Scientist: What surface does this nanobody cover on the DUF3168 domain-containing protein from Kribbella?

The target sequence: MALSATRTAIAAALSAVDGVTGYVARPTVWGSGDAVVFLDRLEKVEGVITQATWRIVLLLSGDEGVAIDQLDTLFDPIIEATRSEIFIDSASPELIPSEGGPMTAIVFLARSE

The starting nanobody: EVQLVESGGGLVQAGGSLRLSCAASGRTDSIYAMGWFRQAPGKERTFVARIRWSDGSTYYADSVKGRFTISRDNAKNTVYLQMNSLKPEDTAIYYCAAVLRISPYMFQAYWGQGTQVTVSS

Structure prediction before any mutation:
């Protein structure tokens, strides 16, 4: 299991999506289009198989209408760009705290082997 | 911080072959991976293939598996896309991309200008 290498590969893959910049750690300024890869958990599956679950937090514009338009554009490219590394299980809109107030994000939950 | 120059595009009949090249210059010591995307008229740019710089591992879109091969020249910061058994649906502008690790935490993509591939039936 190479968690650090997998996180790096996910972040690099995200950066190949137009409008998305991938990070392995939260940047000092987290702006629209920035996607940060977090390890969500490790678990054993069916006894001996270890599975990592990842949270990818993609920050979008603060306007919900523009954010939905961005998601319409970005969802399939993100799935395709990252499929060599992970299987994305879900994408959910969330508000996350920031210095300028809550910002809209899409949180992808994903698994790697 | 990196410049990418594609070559090798052109017109070819279905069933034929082409080899694309992409040479990287500039801040090439930070390259994490290089690859190819393509864009057909009126459509979004889509992934084709990539090669990771550290270990040479490759990945392909399902639509090109078994027909296209990505490779690199270890000394020249150059990637190649060998395209065999070409089909009219492979017609597109092909873009070279490089993903660089520009800081300990951040990855940035850089793009070439594109090279046209046209497959006639």
């Amino acid at each position: 299991m190479a968690l650090s290498a997998t996180r790096t590969a996910i972040a690099a893959a995200l950066s190949a999506v137009d409008g998305v910049t991938g990070y392995v750690a939260r940047p000092t300024v987290w702006g629209s289009g920035d996607a940060v890869v977090f390890l969500d958990r490790l678990e054993k599956v069916e006894g001996v198989i270890t599975q990592a679950t990842w949270r990818i937090v993609l920050l979008l514009s603060g306007d919900e209408g523009v954010a939905i338009d961005q998601l319409d554009t970005l969802f399939d490219p993100i799935i395709e760009a990252t499929r060599s590394e992970i299987f994305i299980d879900s994408a959910s809109p969330e508000l996350i705290p920031s210095e300028g107030g809550p910002m809209t994000a899409i949180v992808f939950l994903a698994r790697s082997e | 911080e990196v410049q990418l120059v594609e070559s090798g595009g052109g017109l070819v009949q279905a069933g034929g072959s082409l080899r694309l090249s992409c040479a990287a210059s500039g801040r090439t010591d930070s390259i994490y991976a290089m690859g190819w995307f393509r864009q057909a008229p009126g459509k979004e740019r889509t992934f084709v293939a990539r090669i990771r710089w550290s270990d040479g591992s490759t990945y392909y879109a399902d639509s090109v598996k078994g027909r296209f091969t990505i490779s690199r020249d270890n000394a020249k910061n150059t990637v190649y896309l060998q395209m065999n058994s070409l089909k009219p649906e492979d017609t597109a502008i092909y873009y070279c991309a490089a993903v660089l690790r520009i800081s300990p935490y951040m990855f940035q993509a850089y793009w070439g200008q594109g090279t046209q591939v046209t497959v006639s039936s």

Colleague: It covers an alanine-rich helix running through A12 and A16, the strand and loop from T21 to A25, and a more polar helical stretch from E80 to E85. The nanobody's CDR1 and CDR3 lie on the first helix, CDR3 also follows the strand, and CDR2 faces the polar stretch. Numbering is sequential along each chain, with no antibody scheme. All structures and binding outcomes here are computed, not measured.

Scientist: The first round makes the substitution Y59R in CDR2. What happens?

Colleague: It is predicted to weaken binding greatly. The binder's Y59 rests against the target's R83 and S84, and with arginine there is no reliable bound pose. A positive charge beside R83 may be repelled.

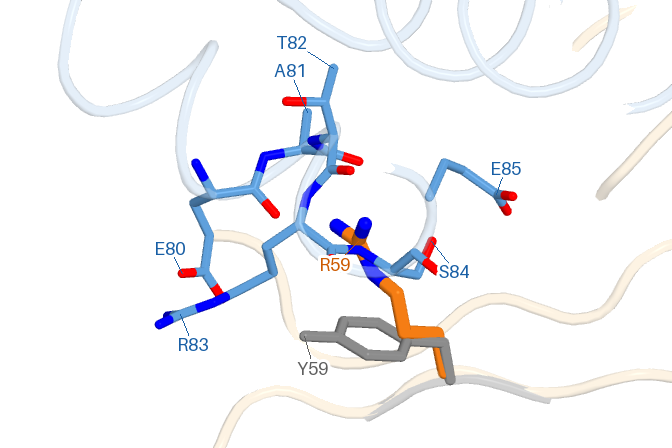
Y59R overlaid on the earlier pose near target residues E80 to E85, with the old side chain gray, the new one orange and the target blue. Each close-up shows one of several predicted models, with close polar atoms joined by dashes; some don't hold up in repeat predictions, and the text doesn't count them.

Scientist: And R50L, in the same loop?

Colleague: Predicted binding is sharply reduced. R50 hydrogen-bonds to the target's S84 and forms a salt bridge with E85. Leucine's side chain can do neither, which probably explains why the placement becomes uncertain.

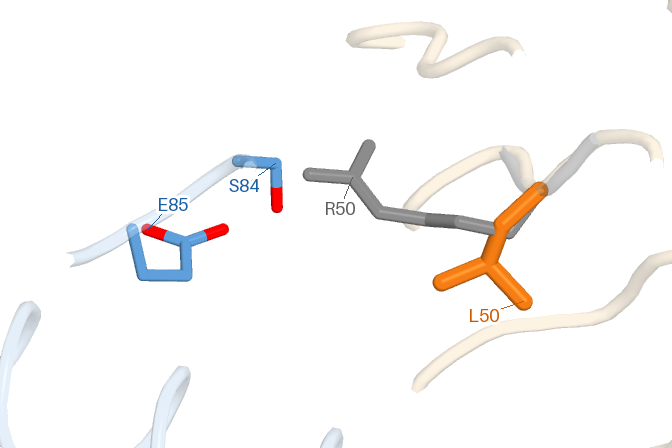
R50L superimposed on the earlier pose, with target S84 and E85.

Scientist: What about R50N together with R52H?

Colleague: The pair is predicted to weaken binding severely, leaving no dependable pose. Both CDR2 arginines pair with the target's E85 in the baseline. Asparagine and histidine are polar but shorter and largely uncharged, so they may lack the reach and attraction. Their separate effects are unknown.

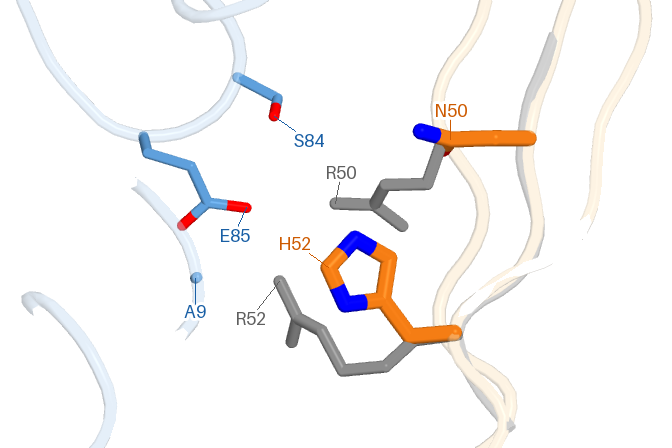
R50N and R52H laid over the earlier pose, with target A9, S84 and E85.

Scientist: Next come A33F in CDR1 and P104D in CDR3.

Colleague: Predicted binding is improved, and this becomes the baseline. A33 has no stable contact, whereas F33 lies against the target's A12, A13 and A16. Such small side chains plausibly leave room for a broad nonpolar ring. Position 104 only grazes the target's V24, before and after. Meanwhile, the binder's R50 loses its E85 salt bridge and gains a hydrogen bond to the A81 backbone. The ring is an appealing explanation, but neither substitution is tested alone.

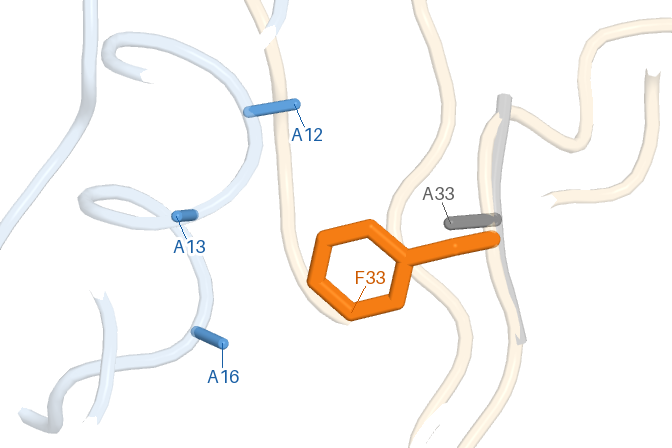
A33F beside target A12, A13 and A16.

Scientist: Suppose F33A restores the alanine, along with M106E in CDR3?

Colleague: That is predicted to weaken binding markedly, and the pose becomes unreliable. It removes the ring from the alanine patch and puts a charge where methionine packs against the target's T21 and Y23. Either loss of nonpolar contact could be responsible.

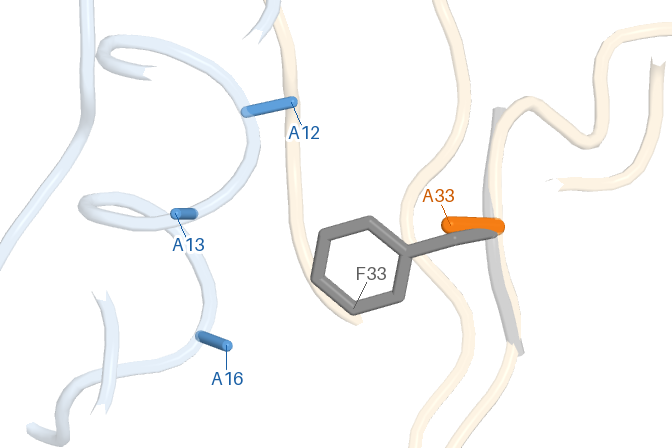
F33A overlaid on the earlier pose, with target A12, A13 and A16.

Scientist: How do Y105V and A109K, both in CDR3, fare?

Colleague: Together they leave predicted binding much reduced. Like tyrosine, V105 touches the target's V24 and A25 and forms a backbone hydrogen bond with V24. A109 only skims the target's S15 and A16, while K109 presses on A16 and hydrogen-bonds to the V17 backbone. Elsewhere, the binder's F33 loses A16, and F107 loses its backbone hydrogen bonds to S15 and G22. The new contacts may come at the cost of shifting the loop.

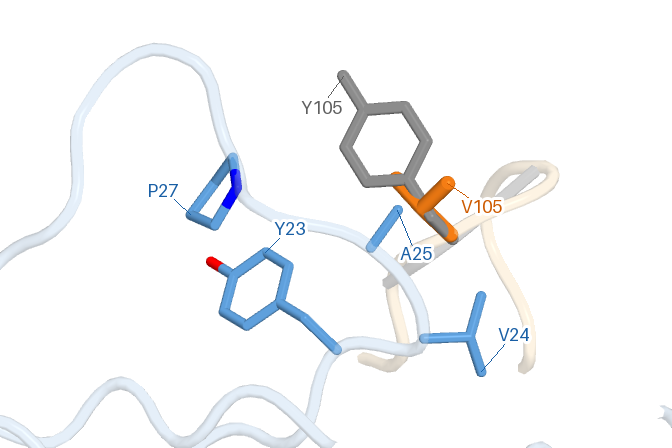
Y105V with target Y23, V24, A25 and P27.

Scientist: What does M106F do?

Colleague: It is predicted to weaken binding. Phenylalanine meets the same target residues as methionine, T21 and Y23, so the contacts don't explain the loss. A flexible chain may simply fit this strand better than a rigid ring.

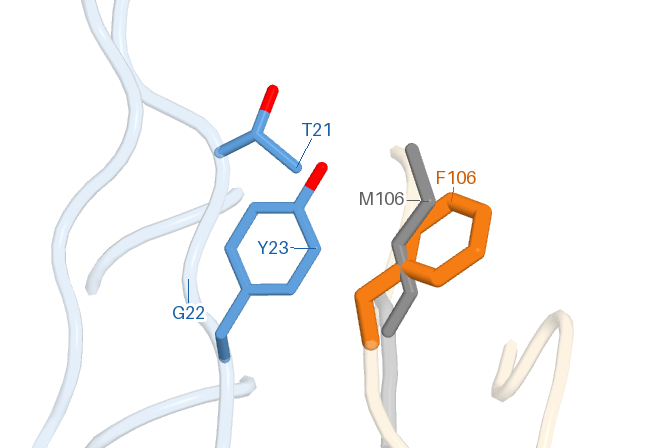
M106F next to target T21, G22 and Y23.

Scientist: Back in CDR2, what about Y59V?

Colleague: This substitution is predicted to strengthen binding and is carried forward. Tyrosine touches the target's R83 and S84, while valine touches only S84. Lost contact doesn't itself explain a gain, but a compact, neutral residue may sit more easily here than tyrosine or arginine.

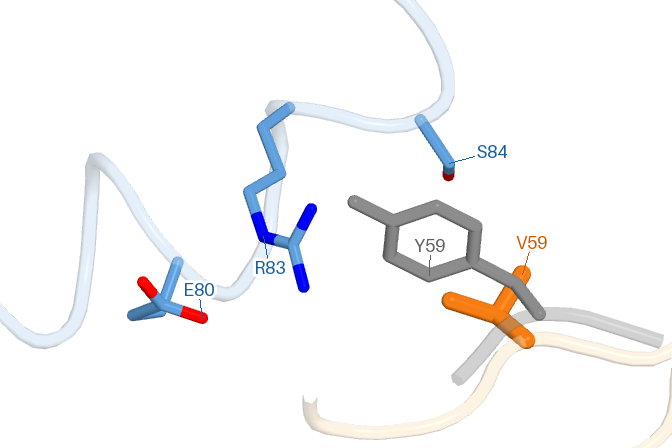
Y59V near target E80, R83 and S84.

Scientist: And R50F on that baseline?

Colleague: Predicted binding is greatly reduced, with no trustworthy pose. Here R50 hydrogen-bonds to the target's S84 and the backbone of A81, which phenylalanine's ring cannot do. Taken with the leucine and asparagine variants, this suggests the site needs a long hydrogen-bond donor.

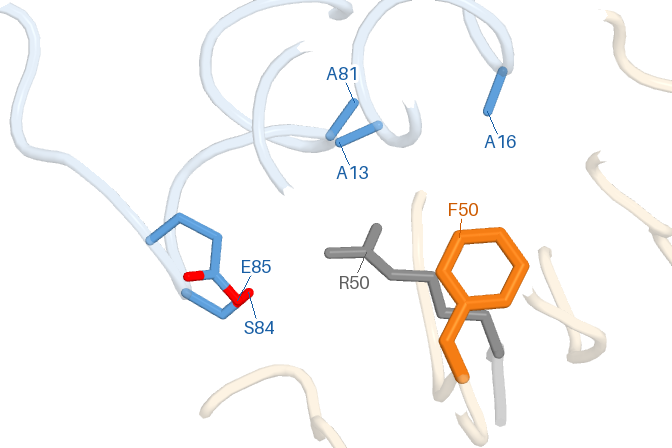
R50F among target A13, A16, A81, S84 and E85.

Scientist: What comes of R101W in CDR3?

Colleague: It is predicted to weaken binding substantially, and the nanobody has no settled placement. R101 only brushes the target's T8 and V24, so direct contacts explain little. Tryptophan might crowd the interface or alter the loop's shape.

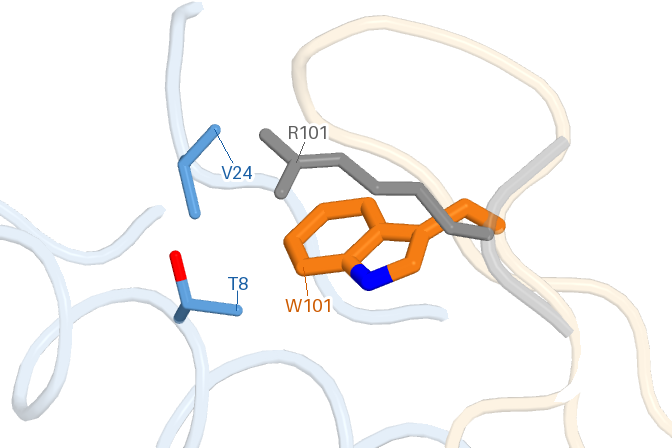
R101W superimposed on the earlier pose, with target T8 and V24.

Scientist: M106F comes up again, now with V59 present. How does it go?

Colleague: Predicted binding is reduced, this time by a large margin. The ring again lies against the target's T21 and Y23, as methionine does. Methionine is favored on both baselines, though the contacts don't show why the gap widens.

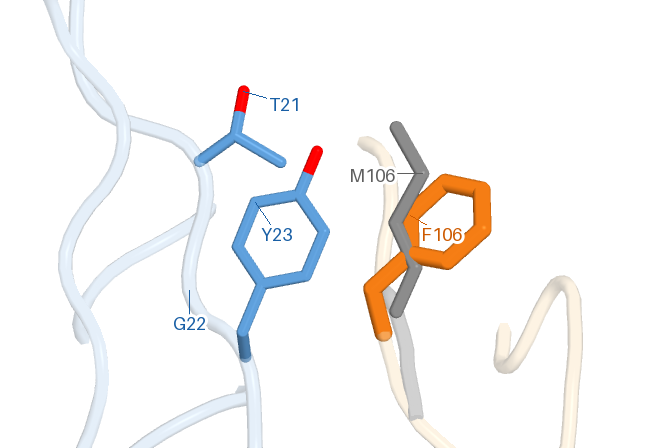
M106F on the V59 baseline, with target T21, G22 and Y23.

Scientist: Then its neighbor, F107L?

Colleague: That is predicted to weaken binding drastically, with no convincing pose. F107 packs against the target's T8, A11 and A12, while its backbone hydrogen-bonds to S15 and G22, linking helix and strand. Leucine is also nonpolar, but may fill too little space to hold that backbone in place.

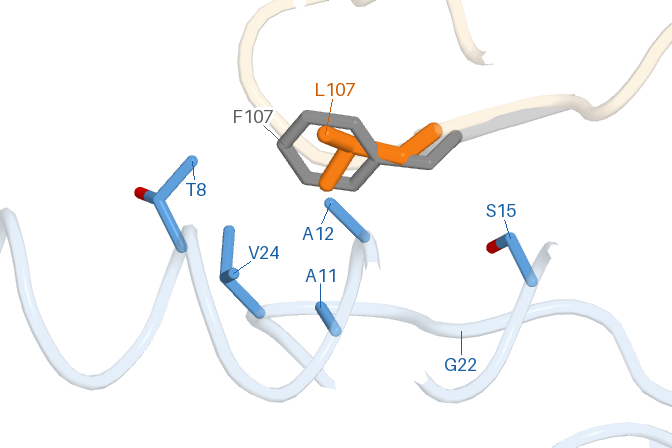
F107L with target T8, A11, A12, S15, G22 and V24.

Scientist: What is the effect of D104M?

Colleague: Predicted binding is strongly reduced and the pose is uncertain. D104 hardly meets the target's V24, so its contacts offer no explanation. Aspartate may help shape CDR3 or suit an exposed position, a caution against giving F33 all the credit for the gain they share.

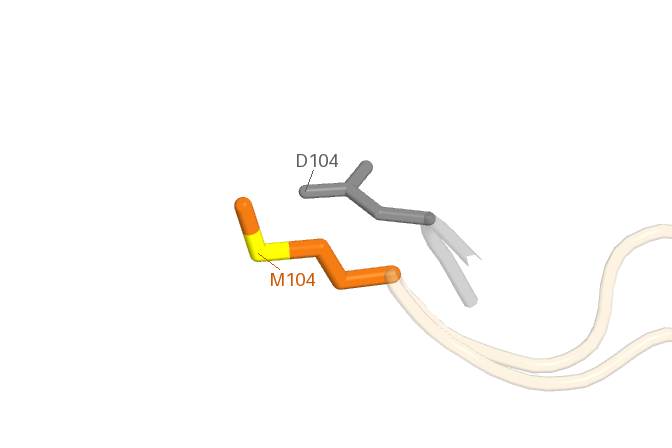
D104M laid over the earlier pose, with no target residue near enough to draw.

Scientist: How about R101G with A109S?

Colleague: The combination is predicted to weaken binding considerably. G101 loses arginine's faint contact with the target's T8 and V24, while S109 turns a light touch on S15 into a hydrogen bond to its backbone. The binder's R52 gains a salt bridge with E85, but framework R45 loses one with the target's D18. Glycine may loosen the loop, though the two effects can't be separated.

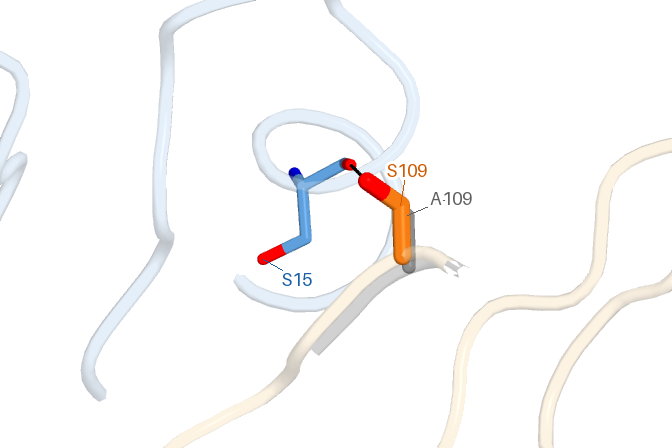
A109S beside target S15.

Scientist: Over in CDR1, what does Y32L do?

Colleague: Predicted binding is heavily reduced, and no clear pose emerges. Y32 spreads across the target's T8, A9 and A12. Branched leucine probably covers this shallow helical surface less well than a flat ring.

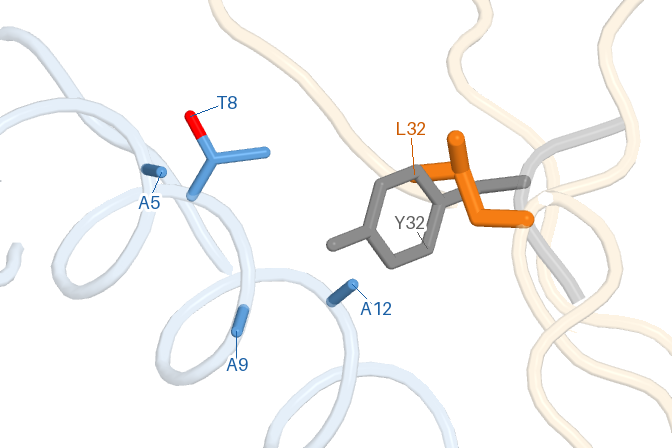
Y32L with target A5, T8, A9 and A12.

Scientist: And F107H?

Colleague: It too is predicted to weaken binding greatly, leaving the placement in doubt. Histidine keeps a ring, but a smaller, more polar one, where phenylalanine meets the target's T8, A11 and A12. Alongside the leucine result, this suggests that both size and nonpolar character matter.

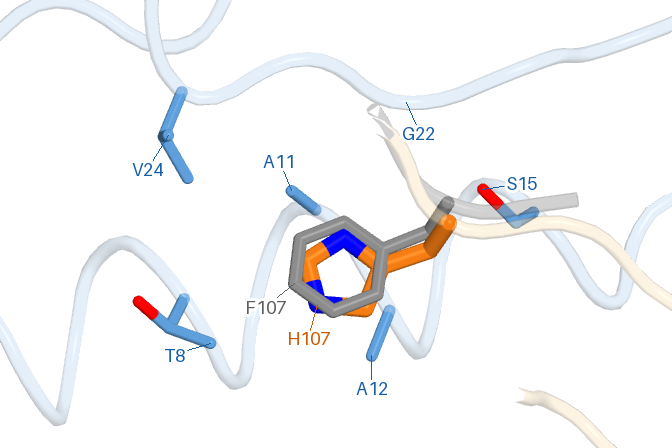
F107H among target T8, A11, A12, S15, G22 and V24.

Scientist: What happens with A109Y alone?

Colleague: Predicted binding is much reduced, without a reliable pose. Alanine just grazes the target's S15, and there may be no room for tyrosine so close to the helix.

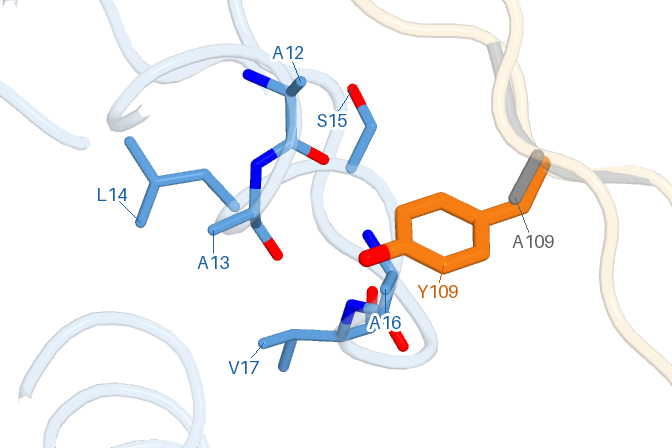
A109Y overlaid on the earlier pose, with target residues A12 to V17.

Scientist: And Y105W combined with A109H?

Colleague: They are predicted to weaken binding sharply, and the pose is again unsettled. In the baseline, Y105 rests on the target's A25 and hydrogen-bonds backbone to backbone with V24, while A109 skims S15. Both replacements add bulk, and either could push CDR3 out of place.

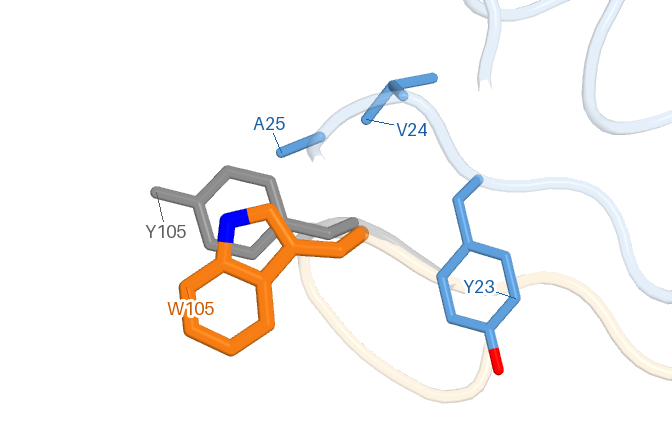
Y105W with target Y23, V24 and A25.

Scientist: What about Y105V by itself?

Colleague: Predicted binding is improved, so it joins the baseline. Valine keeps the backbone hydrogen bond with the target's V24 and packs against Y23, V24 and A25, where tyrosine packs only on A25. Its compact, branched shape probably suits pairing along a strand. This points to A109K as the likely problem in their shared round, although the baselines differ.

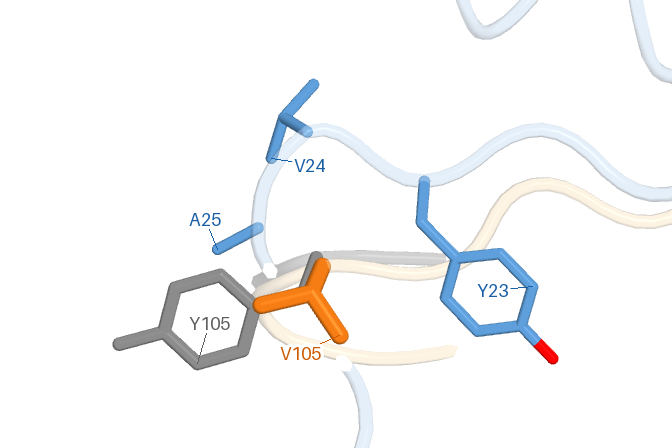
Y105V beside target Y23, V24 and A25.

Scientist: Which design comes out best overall?

Colleague: The one carrying A33F, Y59V, P104D and Y105V. Its predicted binding is greatly improved over the start, and its interface is modelled with confidence.

Its sequence: EVQLVESGGGLVQAGGSLRLSCAASGRTDSIYFMGWFRQAPGKERTFVARIRWSDGSTVYADSVKGRFTISRDNAKNTVYLQMNSLKPEDTAIYYCAAVLRISDVMFQAYWGQGTQVTVSS

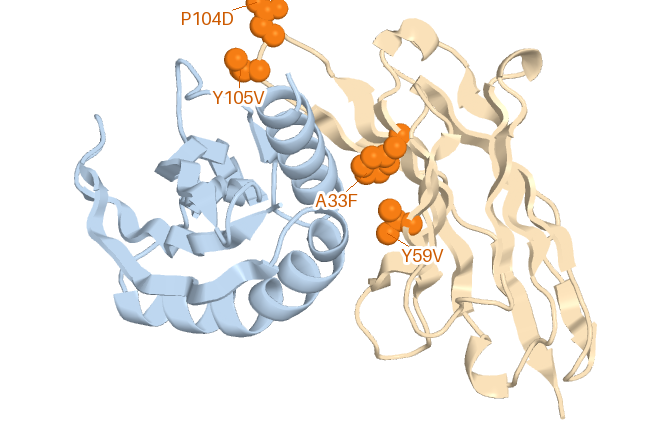
The whole final complex, with the target pale blue, the binder pale orange and side chains that differ from the start as orange spheres.

Scientist: So what does this target want from a binder?

Colleague: The predictions favor aromatic rings over its alanine-rich helix: the binder's Y32 on T8, A9 and A12, F107 on T8, A11 and A12, and probably F33 on A12, A13 and A16. The binder's F37 and V99 add nonpolar cover.

Along the target's strand, they favor compact valine at binder position 105 and flexible methionine at 106, with the backbones of 105 and 107 hydrogen-bonded to V24 and G22. At the polar helix, they favor arginine at 50, reaching A81 and S84, and a small neutral residue at 59. The framework also takes part, though untested by substitution: F47 packs on the target's E80, and R45 and D62 form salt bridges with D18 and R83.

They argue against replacing the rings at 32 and 107, removing R50, placing arginine at 59, or adding bulk at 106 and 109. R101 and D104 are also best kept, since even residues with little direct contact can matter to predicted binding.